Student: The target is a bacterial protein of the glycoside hydrolase family. Its site combines helices and loops, and the binder is a nanobody, numbered sequentially rather than by an antibody scheme.

Target: MGDSYTVAQCKDILGDSLKEFETGMRTCMKQPDQVPSGAYVAFLSFTYNVGTGALCKSTLTRKLNSGDVVGACNALPKWDKAAGIRLPDLTKRRTAERALCLNGIRT

Starting nanobody: EVQLVESGGGLVQPGGSLTLSCAASGFTVSTRIMAWYRQAPGKKRELVAFIFFDGSTSYMDSVKGRFTISRDNAKNSVYLQMNSLRAEDTAVYYCAAGPGFDGVDSWGQGTLVTVSS

Backbone model:
């Protein structure tokens, strides 16, 4: 996704179920409209995978809400387990999400 | 009341196929990470497959390519399609719902799968 897309265009690509997760994510973000766009998409990808409850309780959210966007990005790789079991597919996904997140705040 | 009810277990020959079903009540399956676990006699309960909120899935290496987890939100159910069954797949299979990263929040009672000639 190298091109600029509106929120509506992203929802059309990703489907209607994403809207509920975005709404939930925004409820626990202090300034959701101030999050750099690439980081925002990375956090939404994360939230859609693990759910809003996990996002809202996460160190990622605490760091984001304290103004530490880089630290929030770097918290993503810690979420490579489900039920205490490391899953290689999650590791790959979190690595990609962190890269997207960090790249998004540089621009 | 949160309940998970597994069905579809039984006796099957090696190389055969079986579909397990997990009907959920008291919550919507799309609001939880859902999983299948199994426990063979004398062994610890082990993860088989996960399905996440976005529909993405993950499998343990021992079942990858043979088993498929799926979710039907309209029926509030999770399934495990088991193909190319082997004797070592003999176990009680459990449907599980959890907060994901803190462990499993709810378990079903289990359904027995026996793979024997």
């Amino acid at each position: 996704m190298g091109d600029s897309y509106t929120v509506a265009q992203c929802k059309d690509i990703l489907g209607d179920s994403l809207k509920e997760f975005e709404t939930g994510m925004r409820t626990c973000m202090k300034q959701p409209d101030q999050v750099p766009s690439g980081a925002y998409v990375a956090f939404l990808s994360f939230t859609y995978n693990v759910g809003t409850g996990a996002l809202c309780k996460s160190t990622l959210t605490r760091k984001l809400n304290s103004g530490d966007v880089v630290g929030a990005c770097n918290a993503l790789p810690k979420w490579d387990k489900a039920a205490g079991i490391r899953l290689p597919d999650l590791t790959k996904r979190r690595t990609a999400e962190r890269a997207l997140c960090l790249n998004g705040i540089r621009t | 009341e949160v309940q998970l009810v597994e069905s579809g277990g039984g006796l099957v020959q090696p190389g055969g196929s079986l579909t397990l079903s997990c009907a959920a009540s008291g919550f919507t399956v799309s609001t939880r990470i859902m999983a299948w676990y199994r426990q063979a006699p004398g062994k610890k309960r082990e993860l088989v497959a996960f399905i996440f909120f976005d529909g993405s899935t993950s499998y343990m290496d021992s079942v990858k390519g043979r088993f498929t987890i799926s979710r039907d939100n309209a029926k509030n159910s999770v399934y495990l399609q088991m193909n190319s069954l082997r004797a070592e797949d003999t176990a009680v299979y459990y449907c599980a719902a959890g907060p994901g990263f803190d462990g499993v929040d709810s378990w079903g009672q289990g359904t027995l799968v026996t793979v024997s000639s």

Tutor: None of these binders has been made or assayed, so structures and outcomes alike are predictions.

Student: The first step pairs F53→N and S58→T in the binder's CDR2. F53 lies against target F21, N49, V50 and G51, while S58 grazes target L87 and D89. What happens?

Tutor: Predicted affinity decreases, and no reliable pose emerges. Losing the ring may matter, but the two mutations aren't separated. The parent sequence, our best so far, changes only when a step improves on it.

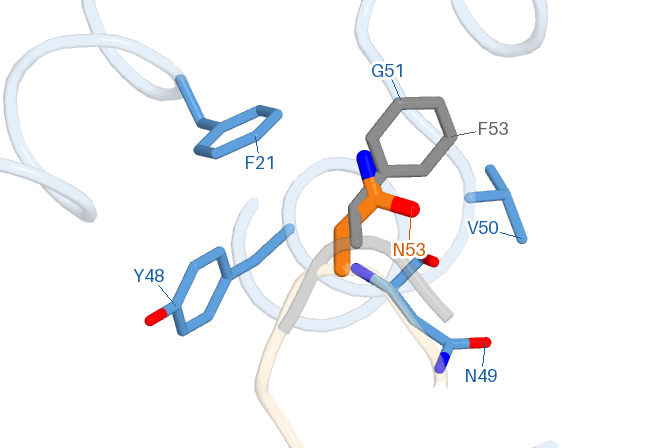
F53→N, with the old side chain gray, the new one orange, and target F21, Y48, N49, V50 and G51 blue. Each close-up shows one of several predicted models, with close polar atoms joined by dashes; a bond that most other predictions lack is treated as absent in the text.

Student: And F101→G in CDR3? That ring touches target V50, W79, K81 and A82.

Tutor: Predicted binding is essentially unchanged, so F101 stays. Glycine makes a backbone hydrogen bond with target V50, and contacts shift elsewhere, perhaps offsetting the missing ring.

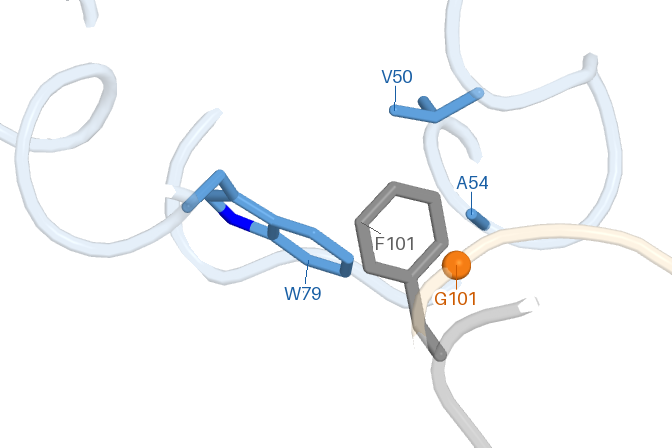
F101→G near target V50, A54 and W79, with the old binder overlaid on the new pose.

Student: What about S30→R in CDR1, where serine has no lasting contact?

Tutor: It is predicted to be neutral and isn't kept. Arginine forms a salt bridge with target E20, possibly too exposed to water to add much.

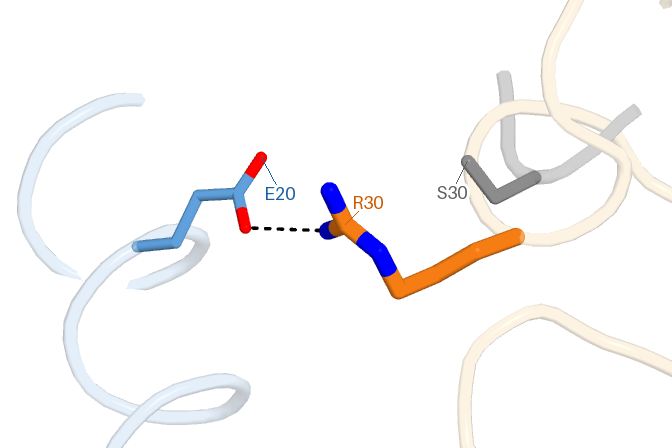
S30→R beside target E20.

Student: Suppose S58→R, near target L87 and D89, accompanies F101→A, at the V50 and W79 patch?

Tutor: Predicted affinity decreases sharply, with no dependable pose. Since glycine is tolerated at 101, ring loss alone seems an insufficient explanation.

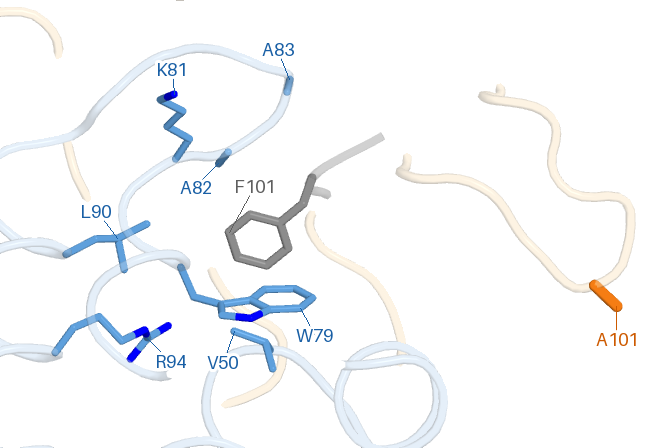
F101→A overlaid on the earlier pose, near target V50, W79, K81 and A82.

Student: And F101→Y alone, at that same patch?

Tutor: Predicted binding is greatly reduced, and the binder's placement is uncertain. The added hydroxyl may be hard to fit among largely nonpolar neighbors.

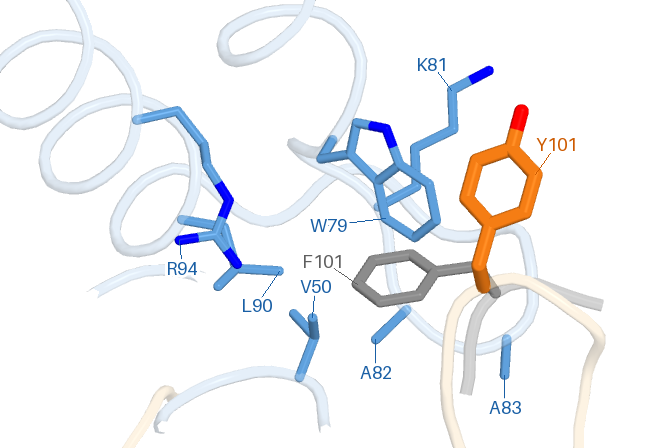
F101→Y among target V50, W79, K81 and A82.

Student: Next come G100→D and F101→I. G100 has a backbone hydrogen bond to target A83, beside the patch under F101.

Tutor: Predicted affinity increases greatly, and both enter the parent sequence. D100 touches target A54 and forms a salt bridge with K57. I101 nestles among target V50, W79, K81, A82 and L90, with backbone hydrogen bonds to V50 and A83. Charge pairing and a compact hydrophobic fit may both contribute.

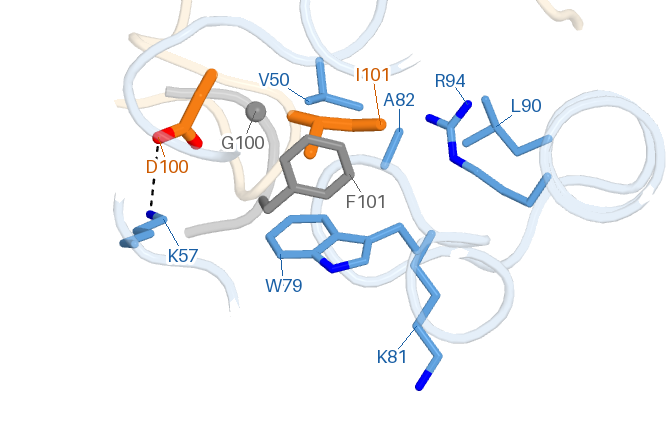
G100→D and F101→I near target V50, K57, W79 and L90, with the old binder overlaid on the new pose.

Student: How does F52→H fare? That CDR2 ring rests on target N49, A82 and L90.

Tutor: It is predicted to be deleterious. Histidine hydrogen-bonds to target N49 and still meets L90, but loses A82. The new bonds probably don't repay the cost of burying a more polar ring.

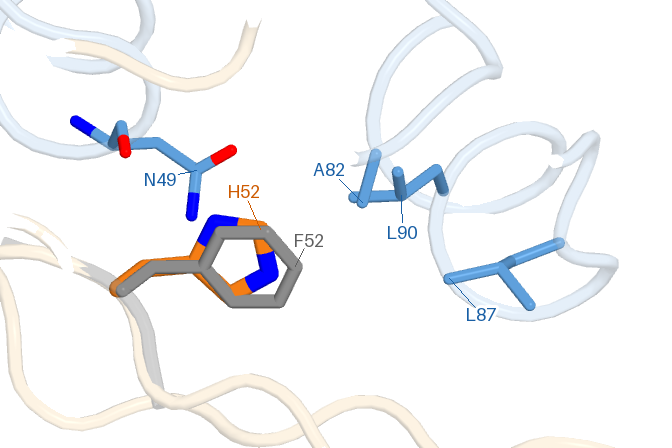
F52→H with target N49, A82, L87 and L90.

Student: What if D100→G replaces the aspartate contacting target A54 and K57?

Tutor: Predicted binding is reduced. Glycine only brushes target V50, binder D102 also loses its salt bridge to K57, and I101 loses its backbone bond to V50. This suggests D100 contributes in its own right, perhaps partly by positioning the loop.

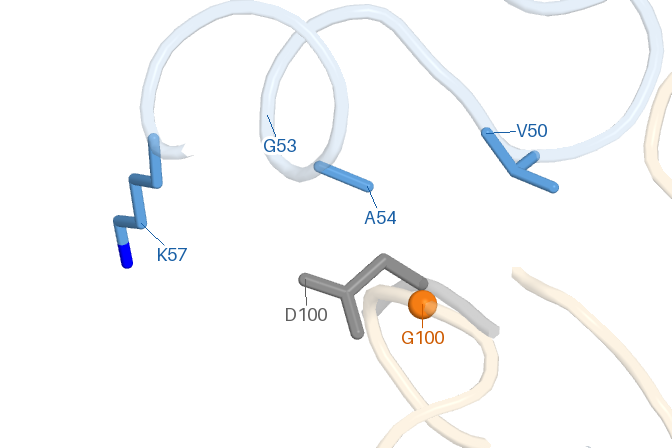
D100→G with target V50, G53, A54 and K57.

Student: And D102→T, at that other aspartate paired with target K57?

Tutor: The mutation is predicted to be beneficial and is carried forward. Threonine hydrogen-bonds to target K57 and leans against both K57 and W79. Its hydroxyl and methyl groups seem suited to a spot where a charge borders an aromatic ring.

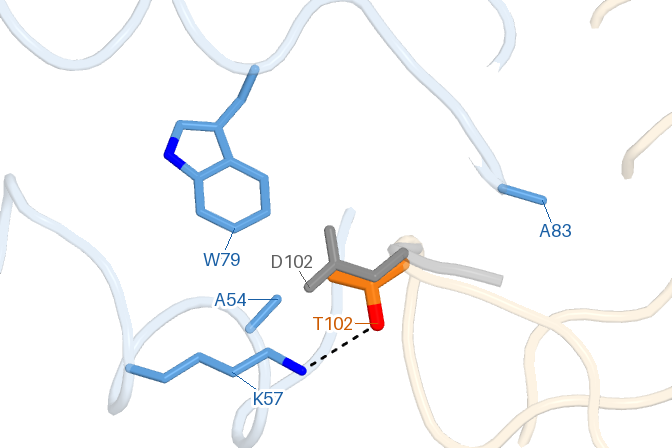
D102→T with target A54, K57, W79 and A83.

Student: What about S58→L with G103→F? S58 now contacts target L87, and G103 skims A83.

Tutor: Predicted affinity decreases. Leucine reaches target L87, D89 and L90, but binder F52 loses L90, and F103 gains little contact. Leucine may compete with F52, or CDR3 may need glycine's flexibility.

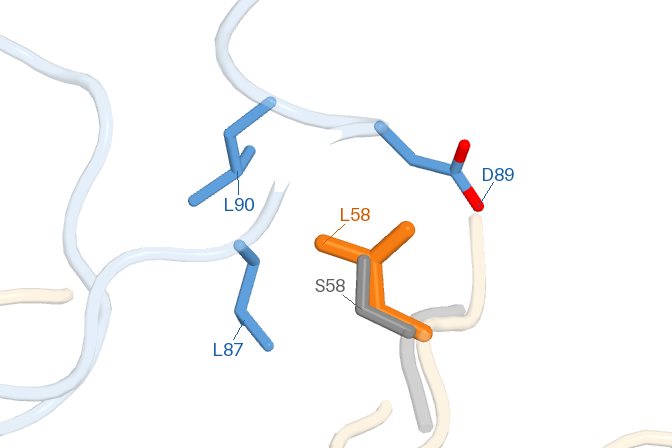
S58→L with target L87, D89 and L90.

Student: Then T102→D with G103→T? T102 engages target K57 and W79, and G103 still skims A83.

Tutor: Together they are predicted to be strongly deleterious. D102 only grazes target W79, T103 hardly reaches K57, and D100 loses A54. Undoing the earlier gain probably explains part, and replacing glycine may also distort the loop.

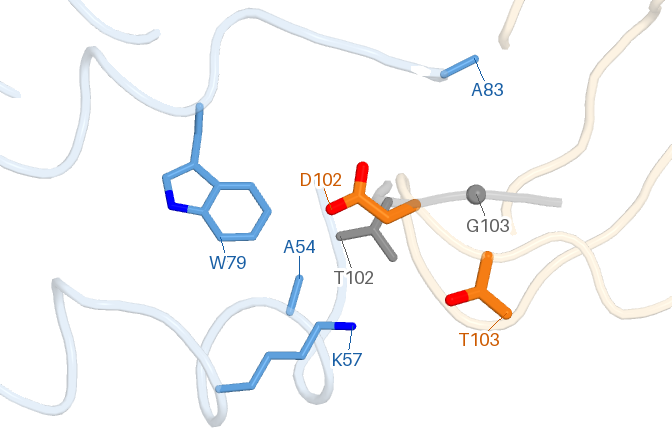
T102→D and G103→T with target A54, K57, W79 and A83.

Student: In CDR2, F50 sits against target A82 and A83. What does F50→I do?

Tutor: Predicted binding is improved, so I50 joins the parent sequence. It makes only glancing contact with target A82 and L87, but binder I33, Y37 and L47 now meet target V50, A83 and A82, respectively. Contacts with target I85 are lost. The smaller side chain may let the surrounding surface settle differently.

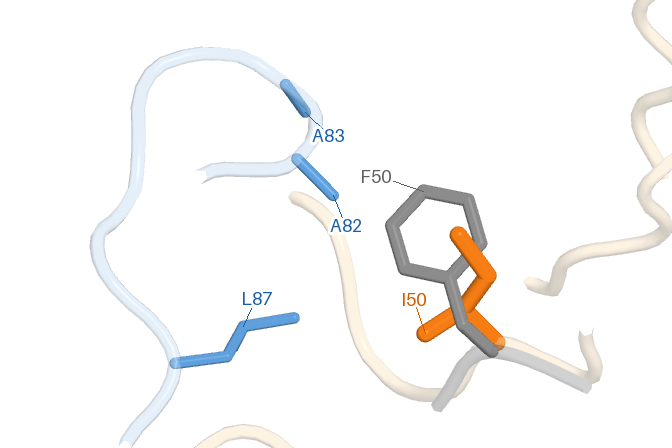
F50→I with target A82, A83 and L87.

Student: Suppose I50→F, at that light contact, comes with I101→T, where isoleucine touches target V50 and W79?

Tutor: Predicted affinity decreases steeply. F50 regains target A82, and the contacts just gained by I33, Y37 and L47 disappear. T101 keeps target V50 but loses W79, so poorer hydrophobic packing plausibly compounds the reversal.

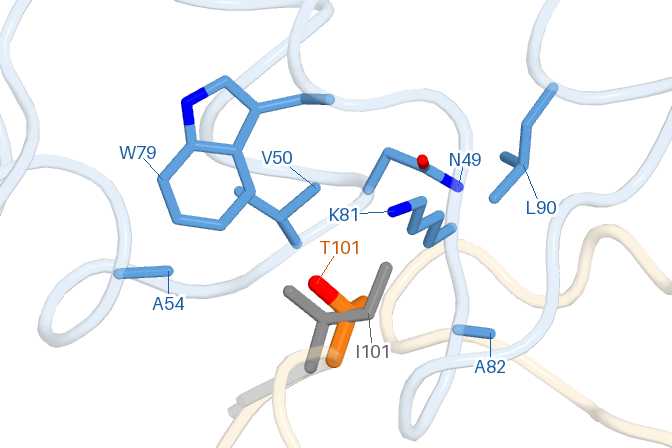
I101→T with target V50, W79, K81 and A82.

Student: And F53→V? Here the ring covers target F21, Y48, V50 and G51.

Tutor: Predicted binding is greatly reduced. Valine makes a backbone hydrogen bond to target N49 but packs against F21 alone. It is probably too short to span this surface.

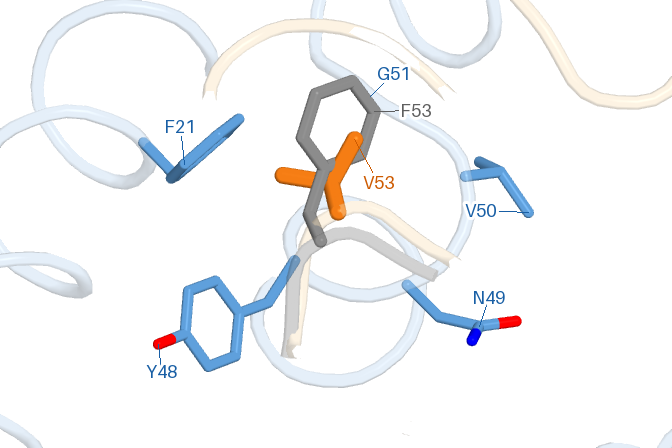
F53→V with target F21, Y48, N49, V50 and G51.

Student: What of I50→W with D54→Y? I50 brushes target A82 and L87, while D54 contacts Y48 and N49 and pairs with R93.

Tutor: The step is predicted to be highly deleterious and gives no trustworthy pose. Crowding at 50 or losing the salt bridge could each be responsible.

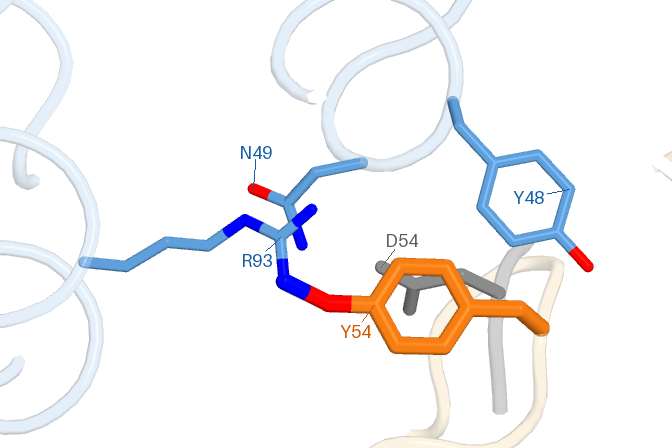
D54→Y with target Y48, N49 and R93.

Student: And I33→P in CDR1, where isoleucine rests on target V50?

Tutor: Predicted affinity decreases by a wide margin. Proline makes no stable contact, and framework residues Y37 and L47 lose target A83. Its constrained backbone and missing amide hydrogen may disturb the binding face.

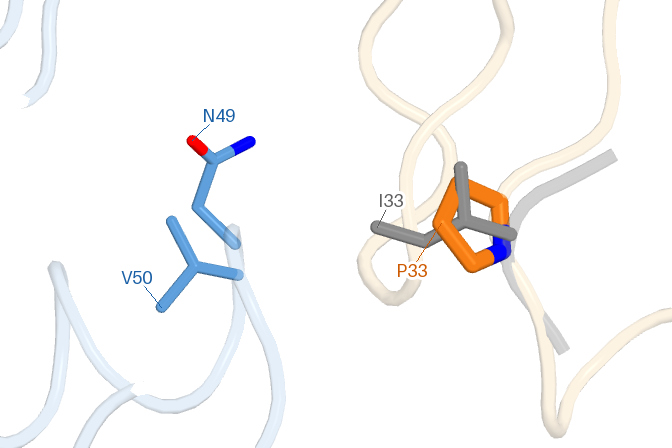
I33→P with target N49 and V50.

Student: Which design comes out best overall?

Tutor: The one carrying F50→I, G100→D, F101→I and D102→T, whose predicted binding is greatly improved over the start.

Its sequence: EVQLVESGGGLVQPGGSLTLSCAASGFTVSTRIMAWYRQAPGKKRELVAIIFFDGSTSYMDSVKGRFTISRDNAKNSVYLQMNSLRAEDTAVYYCAAGPDITGVDSWGQGTLVTVSS

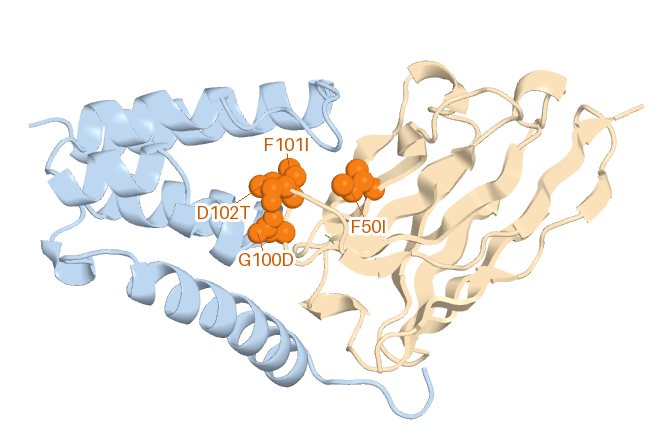
The final complex, with the target pale blue, the binder pale orange and side chains differing from the start as orange spheres.

Student: So what does this target want from a binder?

Tutor: In CDR2, the predictions favor phenylalanines at 52 and 53, around target N49, L90 and F21, with D54 retained opposite R93. In CDR3, they favor aspartate at 100 and threonine at 102 around target K57, and isoleucine at 101 against V50 and W79. They prefer a moderately sized hydrophobic residue at 50, with binder I33, Y37 and L47 reaching the target.

They disfavor shrinking 53, histidine at 52, tyrosine at 101 and proline at 33. Replacing binder S58, D54 or G103 also looks risky, though that evidence comes only from paired mutations.